Substitutions in an antibody Fv against a DUF2969 protein

The surface covered by the binder comprised the target's C-terminal helix and the strands and loops beside it. The target was a DUF2969 domain-containing protein from Lacticaseibacillus, possibly just one domain of it. All structures, and all gains, losses and neutral effects, were computed estimates rather than measurements.

Target sequence: MAKERNINITMDSVQRGGKTVSVLLDGKNEIGSIEPAGSKFAAFLIGEDAPQNFKSEDEAVNFLIAGYHLHRH

Starting Fv: VH: QVQLKESGPGILQPSQTLSLTCSFSGFSLSADDVAVSWIRQPSGKGLEWLAHIFEHDFKVYNPSLKSRLKISKDTSNNQVFLKITSVDTADTATYYCVQGIFDYWGQGTSVTVSS VL: DIVLTQSPGSLAVSLGQRATISCRASESVTSSGKRYLHWYQQKPGQPPKLLIYRASNRASGIPDRFSGSGSRTDFTLTINPVEADDVATYYCQQTTLLQVTFGAGTKLEIK

Predicted complex (target, then binder):
Amino acid sequence: MAKERNINITMDSVQRGGKTVSVLLDGKNEIGSIEPAGSKFAAFLIGEDAPQNFKSEDEAVNFLIAGYHLHRH
Amino acid sequence: QVQLKESGPGILQPSQTLSLTCSFSGFSLSADDVAVSWIRQPSGKGLEWLAHIFEHDFKVYNPSLKSRLKISKDTSNNQVFLKITSVDTADTATYYCVQGIFDYWGQGTSVTVSS
Amino acid sequence: DIVLTQSPGSLAVSLGQRATISCRASESVTSSGKRYLHWYQQKPGQPPKLLIYRASNRASGIPDRFSGSGSRTDFTLTINPVEADDVATYYCQQTTLLQVTFGAGTKLEIK
Repeated sequence: MAKERNINITMDSVQRGGKTVSVLLDGKNEIGSIEPAGSKFAAFLIGEDAPQNFKSEDEAVNFLIAGYHLHRH
Repeated sequence: QVQLKESGPGILQPSQTLSLTCSFSGFSLSADDVAVSWIRQPSGKGLEWLAHIFEHDFKVYNPSLKSRLKISKDTSNNQVFLKITSVDTADTATYYCVQGIFDYWGQGTSVTVSS
Repeated sequence: DIVLTQSPGSLAVSLGQRATISCRASESVTSSGKRYLHWYQQKPGQPPKLLIYRASNRASGIPDRFSGSGSRTDFTLTINPVEADDVATYYCQQTTLLQVTFGAGTKLEIK
């Protein structure tokens, strides 16, 4: 990496398959999504069909940001 | 220029807690988009990932060691810490801290758990 | 987790010849069309050095004689021609999951 980057993550709500899904964006690029899973939150990295579940939305958001960092090289 | 330096006890005895420090120069730990990881390597053996810590204090641990590991950071002093409780001889290794997607490695610090 | 199996565990290759190192993943390392499988070189007394990232991209300063290929679960590091400076242990690594894993390593020797 030649320099540090600022990442401005935004969230949007969309309907997918009859569910309200939170979509995380870096600019126009979707980096992942979060949907309800009973009392938990299922987080999907972009391009992945298998989620990880978290007890709070904040934990799910942090997971998606972490995965995005890991995949950005 | 980014530099990482590990420091630790060198030698400790079984059942003690291993405390490691990773000190950074050439960038700020308070910057966005920062991830730090700990990797260890027993002498003559392979690499084992231990933990990640991300800019928002999100932490991920190797599941086989999770009950013994704690990672943390001190943003104001530009340091990341790893603790391993209840050490035994299997924890003898060189410990590395790594910044980014494994782009910048420290030189490593040798830890020996002597019986 | 994703288990990486390297083969061979060690090999001896004459100077100027081709060395081929295999890494097999227990499940796909592809996410969003990118292969998150990386190769490192480690010489004694040094930390690992990144050689190849995302299966086939050479890291900065890595000579063309190092190349990577493969897809899904089967990956290869090729060193051609082998030089004396290439005596090292080589590791594959996946970063597809946050739980990062490494292969057990392949030791390259000159015969």

Numbering was sequential along each chain, not by an antibody scheme. Binder residues are marked heavy-chain or light-chain; all others belong to the target. Each step modified the baseline, the best design so far. This was initially the starting Fv, which had no reliable modelled position on the target.

Step 1. The heavy-chain F58L variant (CDR-H2), modelled with the target, was seemingly a weaker binder. An aromatic ring gave way to a smaller, branched side chain, but neither design docked convincingly, so no contact could explain the decline. The substitution was dropped.

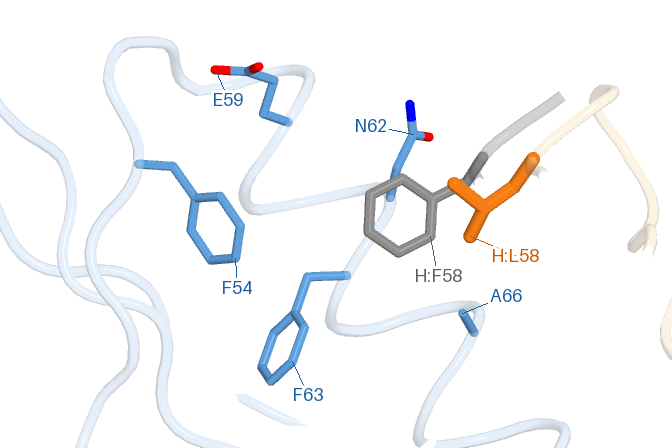
Heavy-chain F58L is shown with target Phe54, Glu59, Asn62, Phe63 and Ala66, with the old side chain gray, the new one orange and target residues blue. Here and below, any dashes link polar atoms that lie close in one sampled model; the text goes by what most predictions agree on, which may be fewer bonds.

Step 2. After light-chain T96S (CDR-L3), predicted affinity was essentially unaltered. Serine kept the hydroxyl and shed a methyl group. The binding orientation remained uncertain, and the baseline stood.

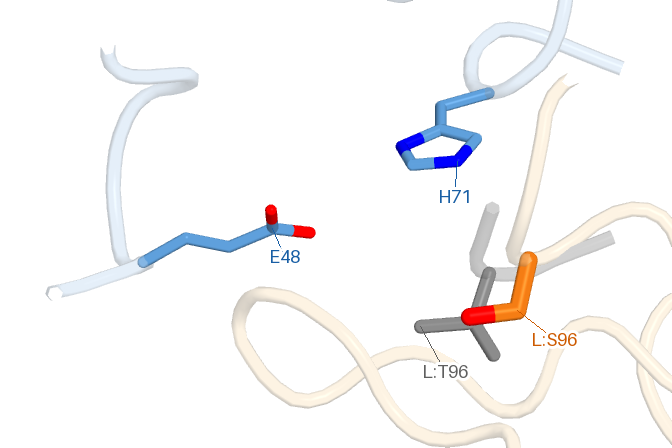
Light-chain T96S is shown with target Glu48 and His71.

Step 3. With light-chain S31Y (CDR-L1) and Y53L (framework), the Fv was predicted to bind much like the baseline. Adding a ring at one site and removing one at another produced no dependable complex. Neither substitution was kept.

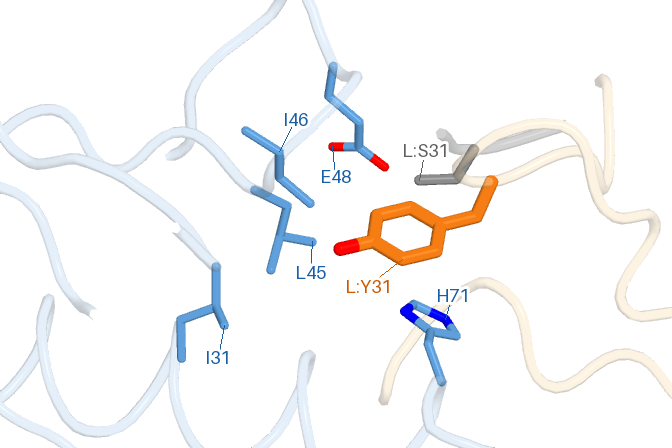
Light-chain S31Y is shown with target Ile31, Leu45, Ile46, Glu48 and His71.

Step 4. In the model, binding after heavy-chain Y104M (CDR-H3) and light-chain T30K (CDR-L1) moved neither up nor down. A flexible hydrophobic side chain and an added positive charge still left the Fv without a settled position, and both were discarded.

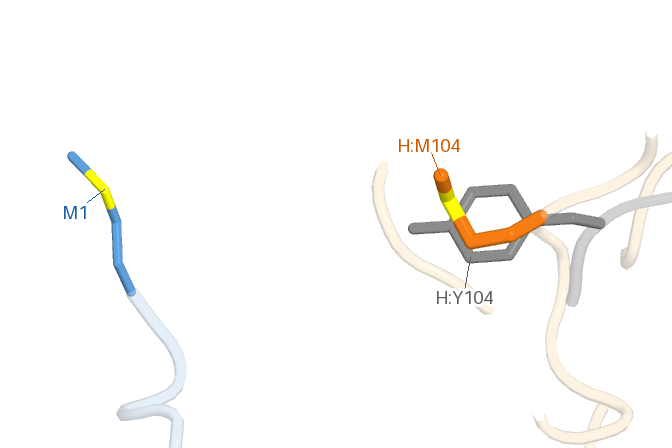
Heavy-chain Y104M is shown with target Met1.

Step 5. Light-chain T96K (CDR-L3) was predicted to help binding. A credible complex now appeared, in which the lysine formed a salt bridge with Glu48 and its backbone hydrogen-bonded to His71. Since serine here had made no difference, the gain probably came from lysine's length and positive charge, which suited the acidic loop residue. This variant became the baseline.

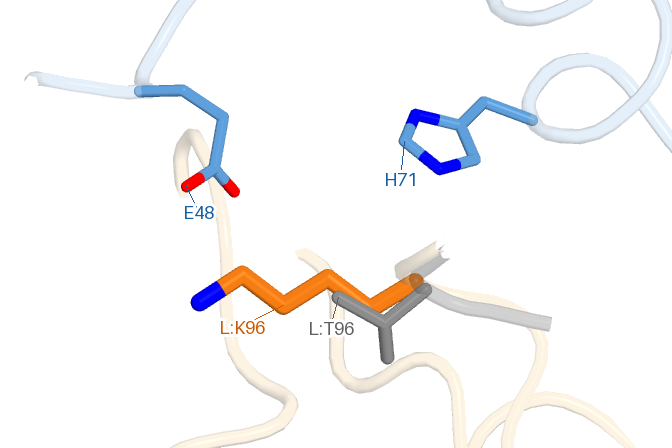
Light-chain T96K is shown with target Glu48 and His71.

Step 6. The variant carrying heavy-chain S28V (CDR-H1) and F58L (CDR-H2) appeared to be a weaker binder in the model. Heavy-chain Ser28 had only grazed Glu4, whereas heavy-chain Phe58 had rested against Asn62, Phe63 and Ala66 on the helix. Afterwards the complex could no longer be placed reliably. The lost ring was the likelier cause, given step 1, although the pair was not separated on this baseline. Both were dropped.

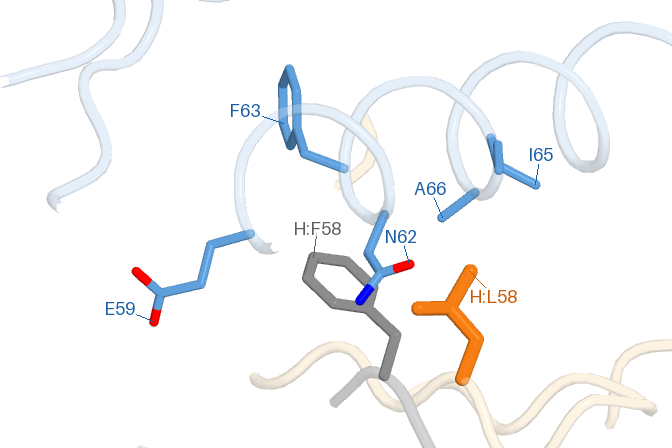
Heavy-chain F58L is shown with target Glu59, Asn62, Phe63, Ile65 and Ala66.

Step 7. Heavy-chain I101Y (CDR-H3) left predicted affinity about the same. Isoleucine had touched Leu70, while the longer tyrosine lay against Arg72 and His73. One contact surface seemed to have been traded for another of similar value, and isoleucine stayed.

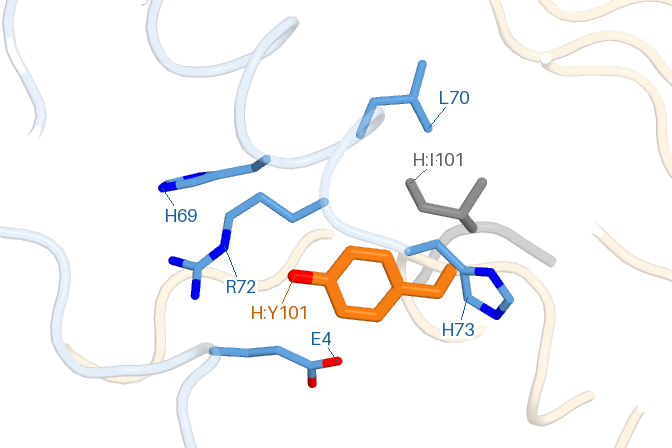
Heavy-chain I101Y is shown with target Leu70, Arg72 and His73.

Step 8. With light-chain Y53F (framework), the Fv was expected to bind about as tightly as the baseline. The tyrosine had leaned on His73; phenylalanine, lacking the hydroxyl, made no lasting target contact. A hydrogen bond from light-chain Ser31 to the Ile46 backbone also disappeared. These interactions apparently contributed little, and the baseline was retained.

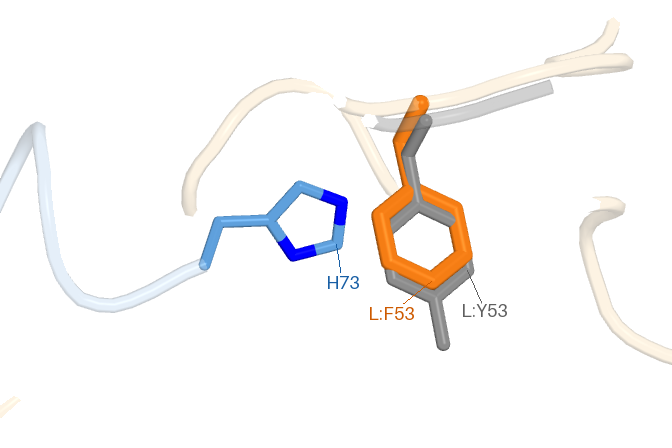
Light-chain Y53F is shown with target His73.

Step 9. Computed binding after light-chain L98P (CDR-L3) moved sharply upward. Leucine had contacted Phe63, Ala66 and Leu70; proline kept Phe63 and Ala66 but met Gly67 instead of Leu70. Alanine and glycine leave a shallow patch on a helix, which plausibly suited the compact ring, and proline may also have stiffened the loop. The Fv shifted on the target, so that heavy-chain Asp32 touched Asn6 and hydrogen-bonded to the Ile7 backbone. Heavy-chain Phe58 left Phe63 and Ala66 for Ile65, and light-chain Ser31 lost its bond to Ile46. The proline joined the baseline.

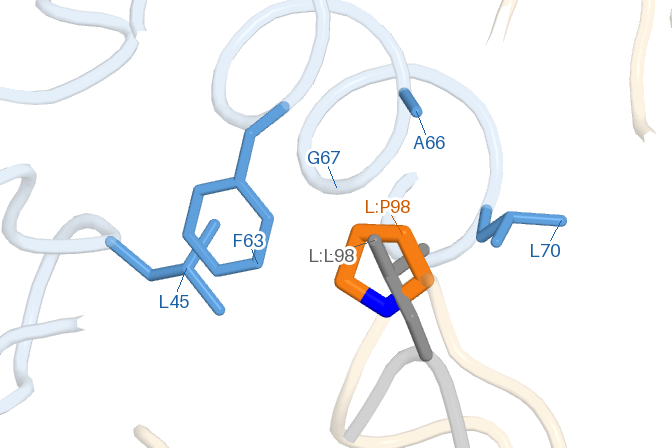
Light-chain L98P is shown with target Phe63, Ala66, Gly67 and Leu70.

Step 10. Together, heavy-chain I101Y (CDR-H3) and light-chain Q99P (CDR-L3) were predicted to hinder binding severely. The tyrosine added Leu70 to the isoleucine's contact with His73, but the new proline lost the glutamine's contact with Phe63. Light-chain Thr95 also lost its backbone hydrogen bond to His71, and new packing elsewhere on Ala66 and Leu70 did not compensate. Consecutive prolines may have distorted CDR-L3, though this step alone could not assign the cause. Neither was kept.

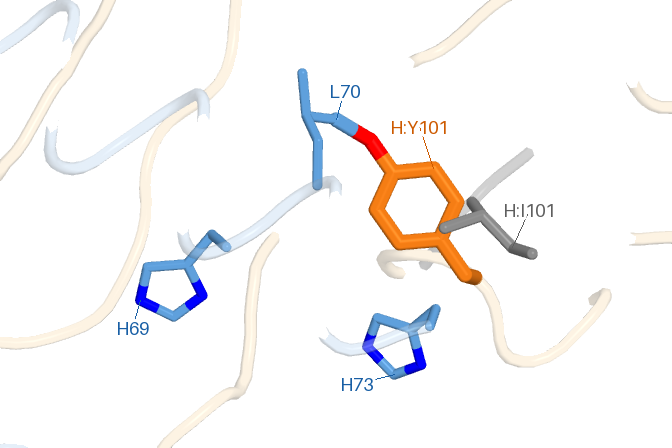
Heavy-chain I101Y is shown with target His69, Leu70 and His73.

Step 11. The variant with heavy-chain I101Y alone, modelled on the same baseline, was seemingly no different as a binder. Where isoleucine had met His73, tyrosine lay against His69, Leu70 and His73 and hydrogen-bonded to the His69 backbone. The richer contacts brought no evident benefit, so it was not adopted. The result implicated light-chain Q99P, alone or in combination, in the loss at step 10.

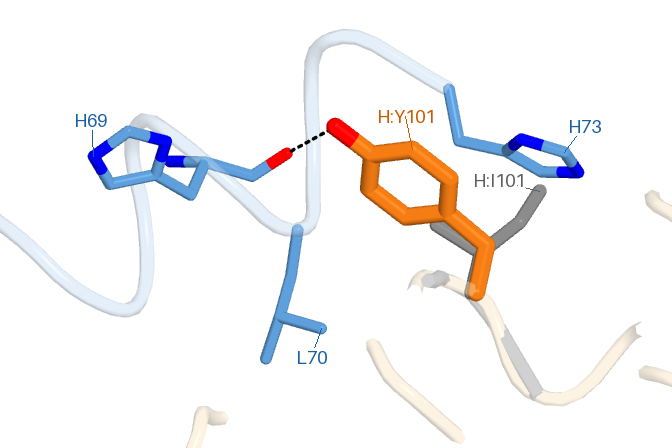
Heavy-chain I101Y is shown with target His69, Leu70 and His73.

Step 12. After heavy-chain F54L and F58E (both CDR-H2), predicted affinity was improved. The leucine kept the former ring's contacts with Ala66 and His69 and added Ile65, while the glutamate kept Ile65 and added Asn62. Heavy-chain Asp33 gained a hydrogen bond to His69 and heavy-chain Ala35 came against the same residue, although heavy-chain Asp32 released Ile7. Removing the rings may have let the heavy chain settle closer to the helix, with glutamate suiting the polar surroundings of Asn62. Neither substitution could be credited alone, and both entered the baseline.

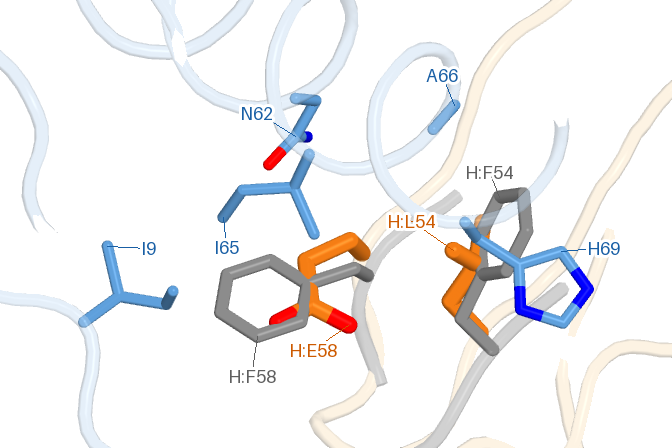
Heavy-chain F54L and F58E are shown with target Asn62, Ile65, Ala66 and His69.

Step 13. With light-chain T95L (CDR-L3), the Fv was predicted to bind more loosely than the baseline. Leucine preserved threonine's packing on Leu70 and its backbone hydrogen bond to His71, so local contacts did not explain the decline. Elsewhere, some contacts formed, but heavy-chain Asp33 lost a hydrogen bond to His73, heavy-chain Ala35 left His69, and heavy-chain Ile101 left Leu70. The added bulk may have displaced the helix end. Threonine stayed.

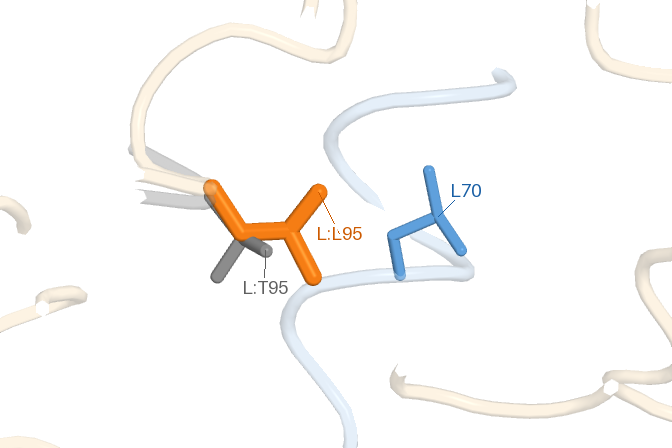
Light-chain T95L is shown with target Leu70.

Step 14. According to the model, light-chain S31G (CDR-L1) moved binding in neither direction. Serine had hydrogen-bonded to Glu48, which glycine merely brushed. That bond seemed dispensable, perhaps because light-chain Lys96 already engaged the carboxylate. The baseline stood.

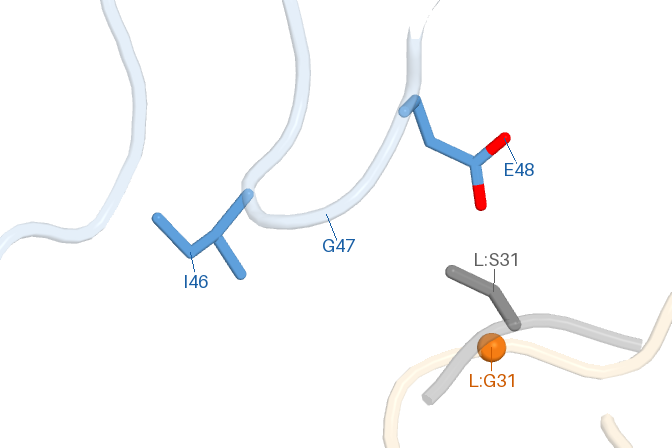
Light-chain S31G is shown with target Ile46, Gly47 and Glu48.

Step 15. Light-chain S32N (CDR-L1) with P98L (CDR-L3) was computed to hinder binding greatly. The serine had made only glancing contact with Ile46, whereas the proline had sat on Phe63, Ala66 and Gly67. No trustworthy complex remained. Step 9 made the loss of proline the probable cause, though a contribution from asparagine could not be excluded. Both were discarded.

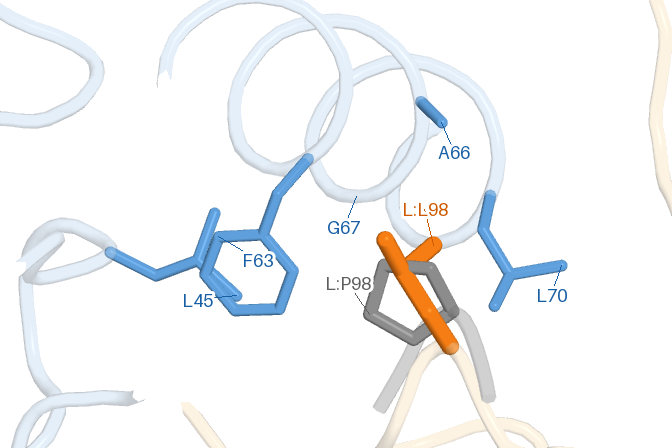
Light-chain P98L is shown with target Phe63, Ala66, Gly67 and Leu70.

Step 16. The variant combining heavy-chain L54F (CDR-H2) and light-chain Q99P (CDR-L3) was modelled as a much weaker binder. The restored phenylalanine kept Ala66 and His69 but lost Ile65, and the proline again failed to hold Phe63. Despite new packing on Ala66 and Leu70, heavy-chain Asp33, Ala35 and Glu58 lost contacts with His73, His69 and Asn62, respectively. The resemblance to step 10 pointed toward the proline, without clearing the phenylalanine. Neither was kept.

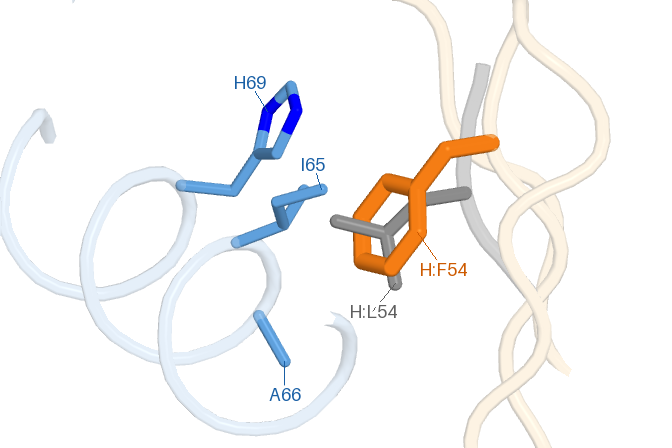
Heavy-chain L54F is shown with target Ile65, Ala66 and His69.

The best design was therefore that of step 12, carrying heavy-chain F54L and F58E and light-chain T96K and L98P. Its interface was modelled with confidence, and it was predicted to bind far better than the starting Fv.

Final Fv: VH: QVQLKESGPGILQPSQTLSLTCSFSGFSLSADDVAVSWIRQPSGKGLEWLAHILEHDEKVYNPSLKSRLKISKDTSNNQVFLKITSVDTADTATYYCVQGIFDYWGQGTSVTVSS VL: DIVLTQSPGSLAVSLGQRATISCRASESVTSSGKRYLHWYQQKPGQPPKLLIYRASNRASGIPDRFSGSGSRTDFTLTINPVEADDVATYYCQQTKLPQVTFGAGTKLEIK

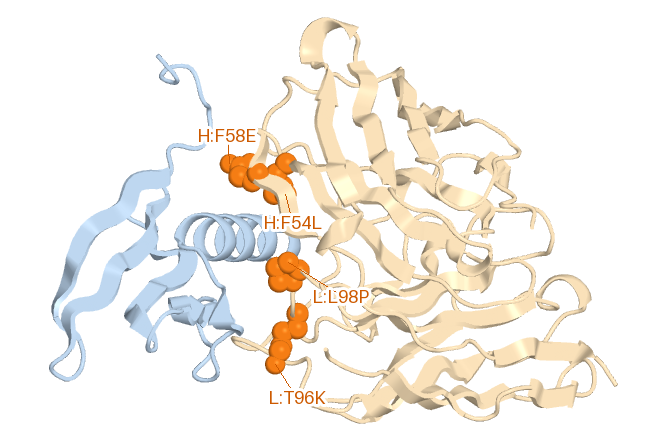
The whole final complex is shown with the target pale blue, the binder pale orange and side chains that differ from the start as orange spheres.

For this target, the predictions favored an interface built around CDR-L3: a long, positive side chain at light-chain 96 for Glu48, and a compact proline at light-chain 98 against Phe63, Ala66 and Gly67. They also favored keeping the small light-chain Thr95 beside Leu70 and His71, and light-chain Gln99 on Phe63. Heavy-chain Leu54 and Glu58 were favored as a pair, offering aliphatic packing near Ile65 and Ala66 and a polar side chain near Asn62. Heavy-chain Asp33, never varied, held the basic end of the helix through hydrogen bonds to His69 and His73 and a salt bridge with Arg72. Tyrosine at heavy-chain 101 added little, and the hydroxyls at light-chain 31 and 53 appeared expendable. The predictions argued against leucine at light-chain 95 or 98 and, less directly, against proline at light-chain 99 or leucine at heavy-chain 58.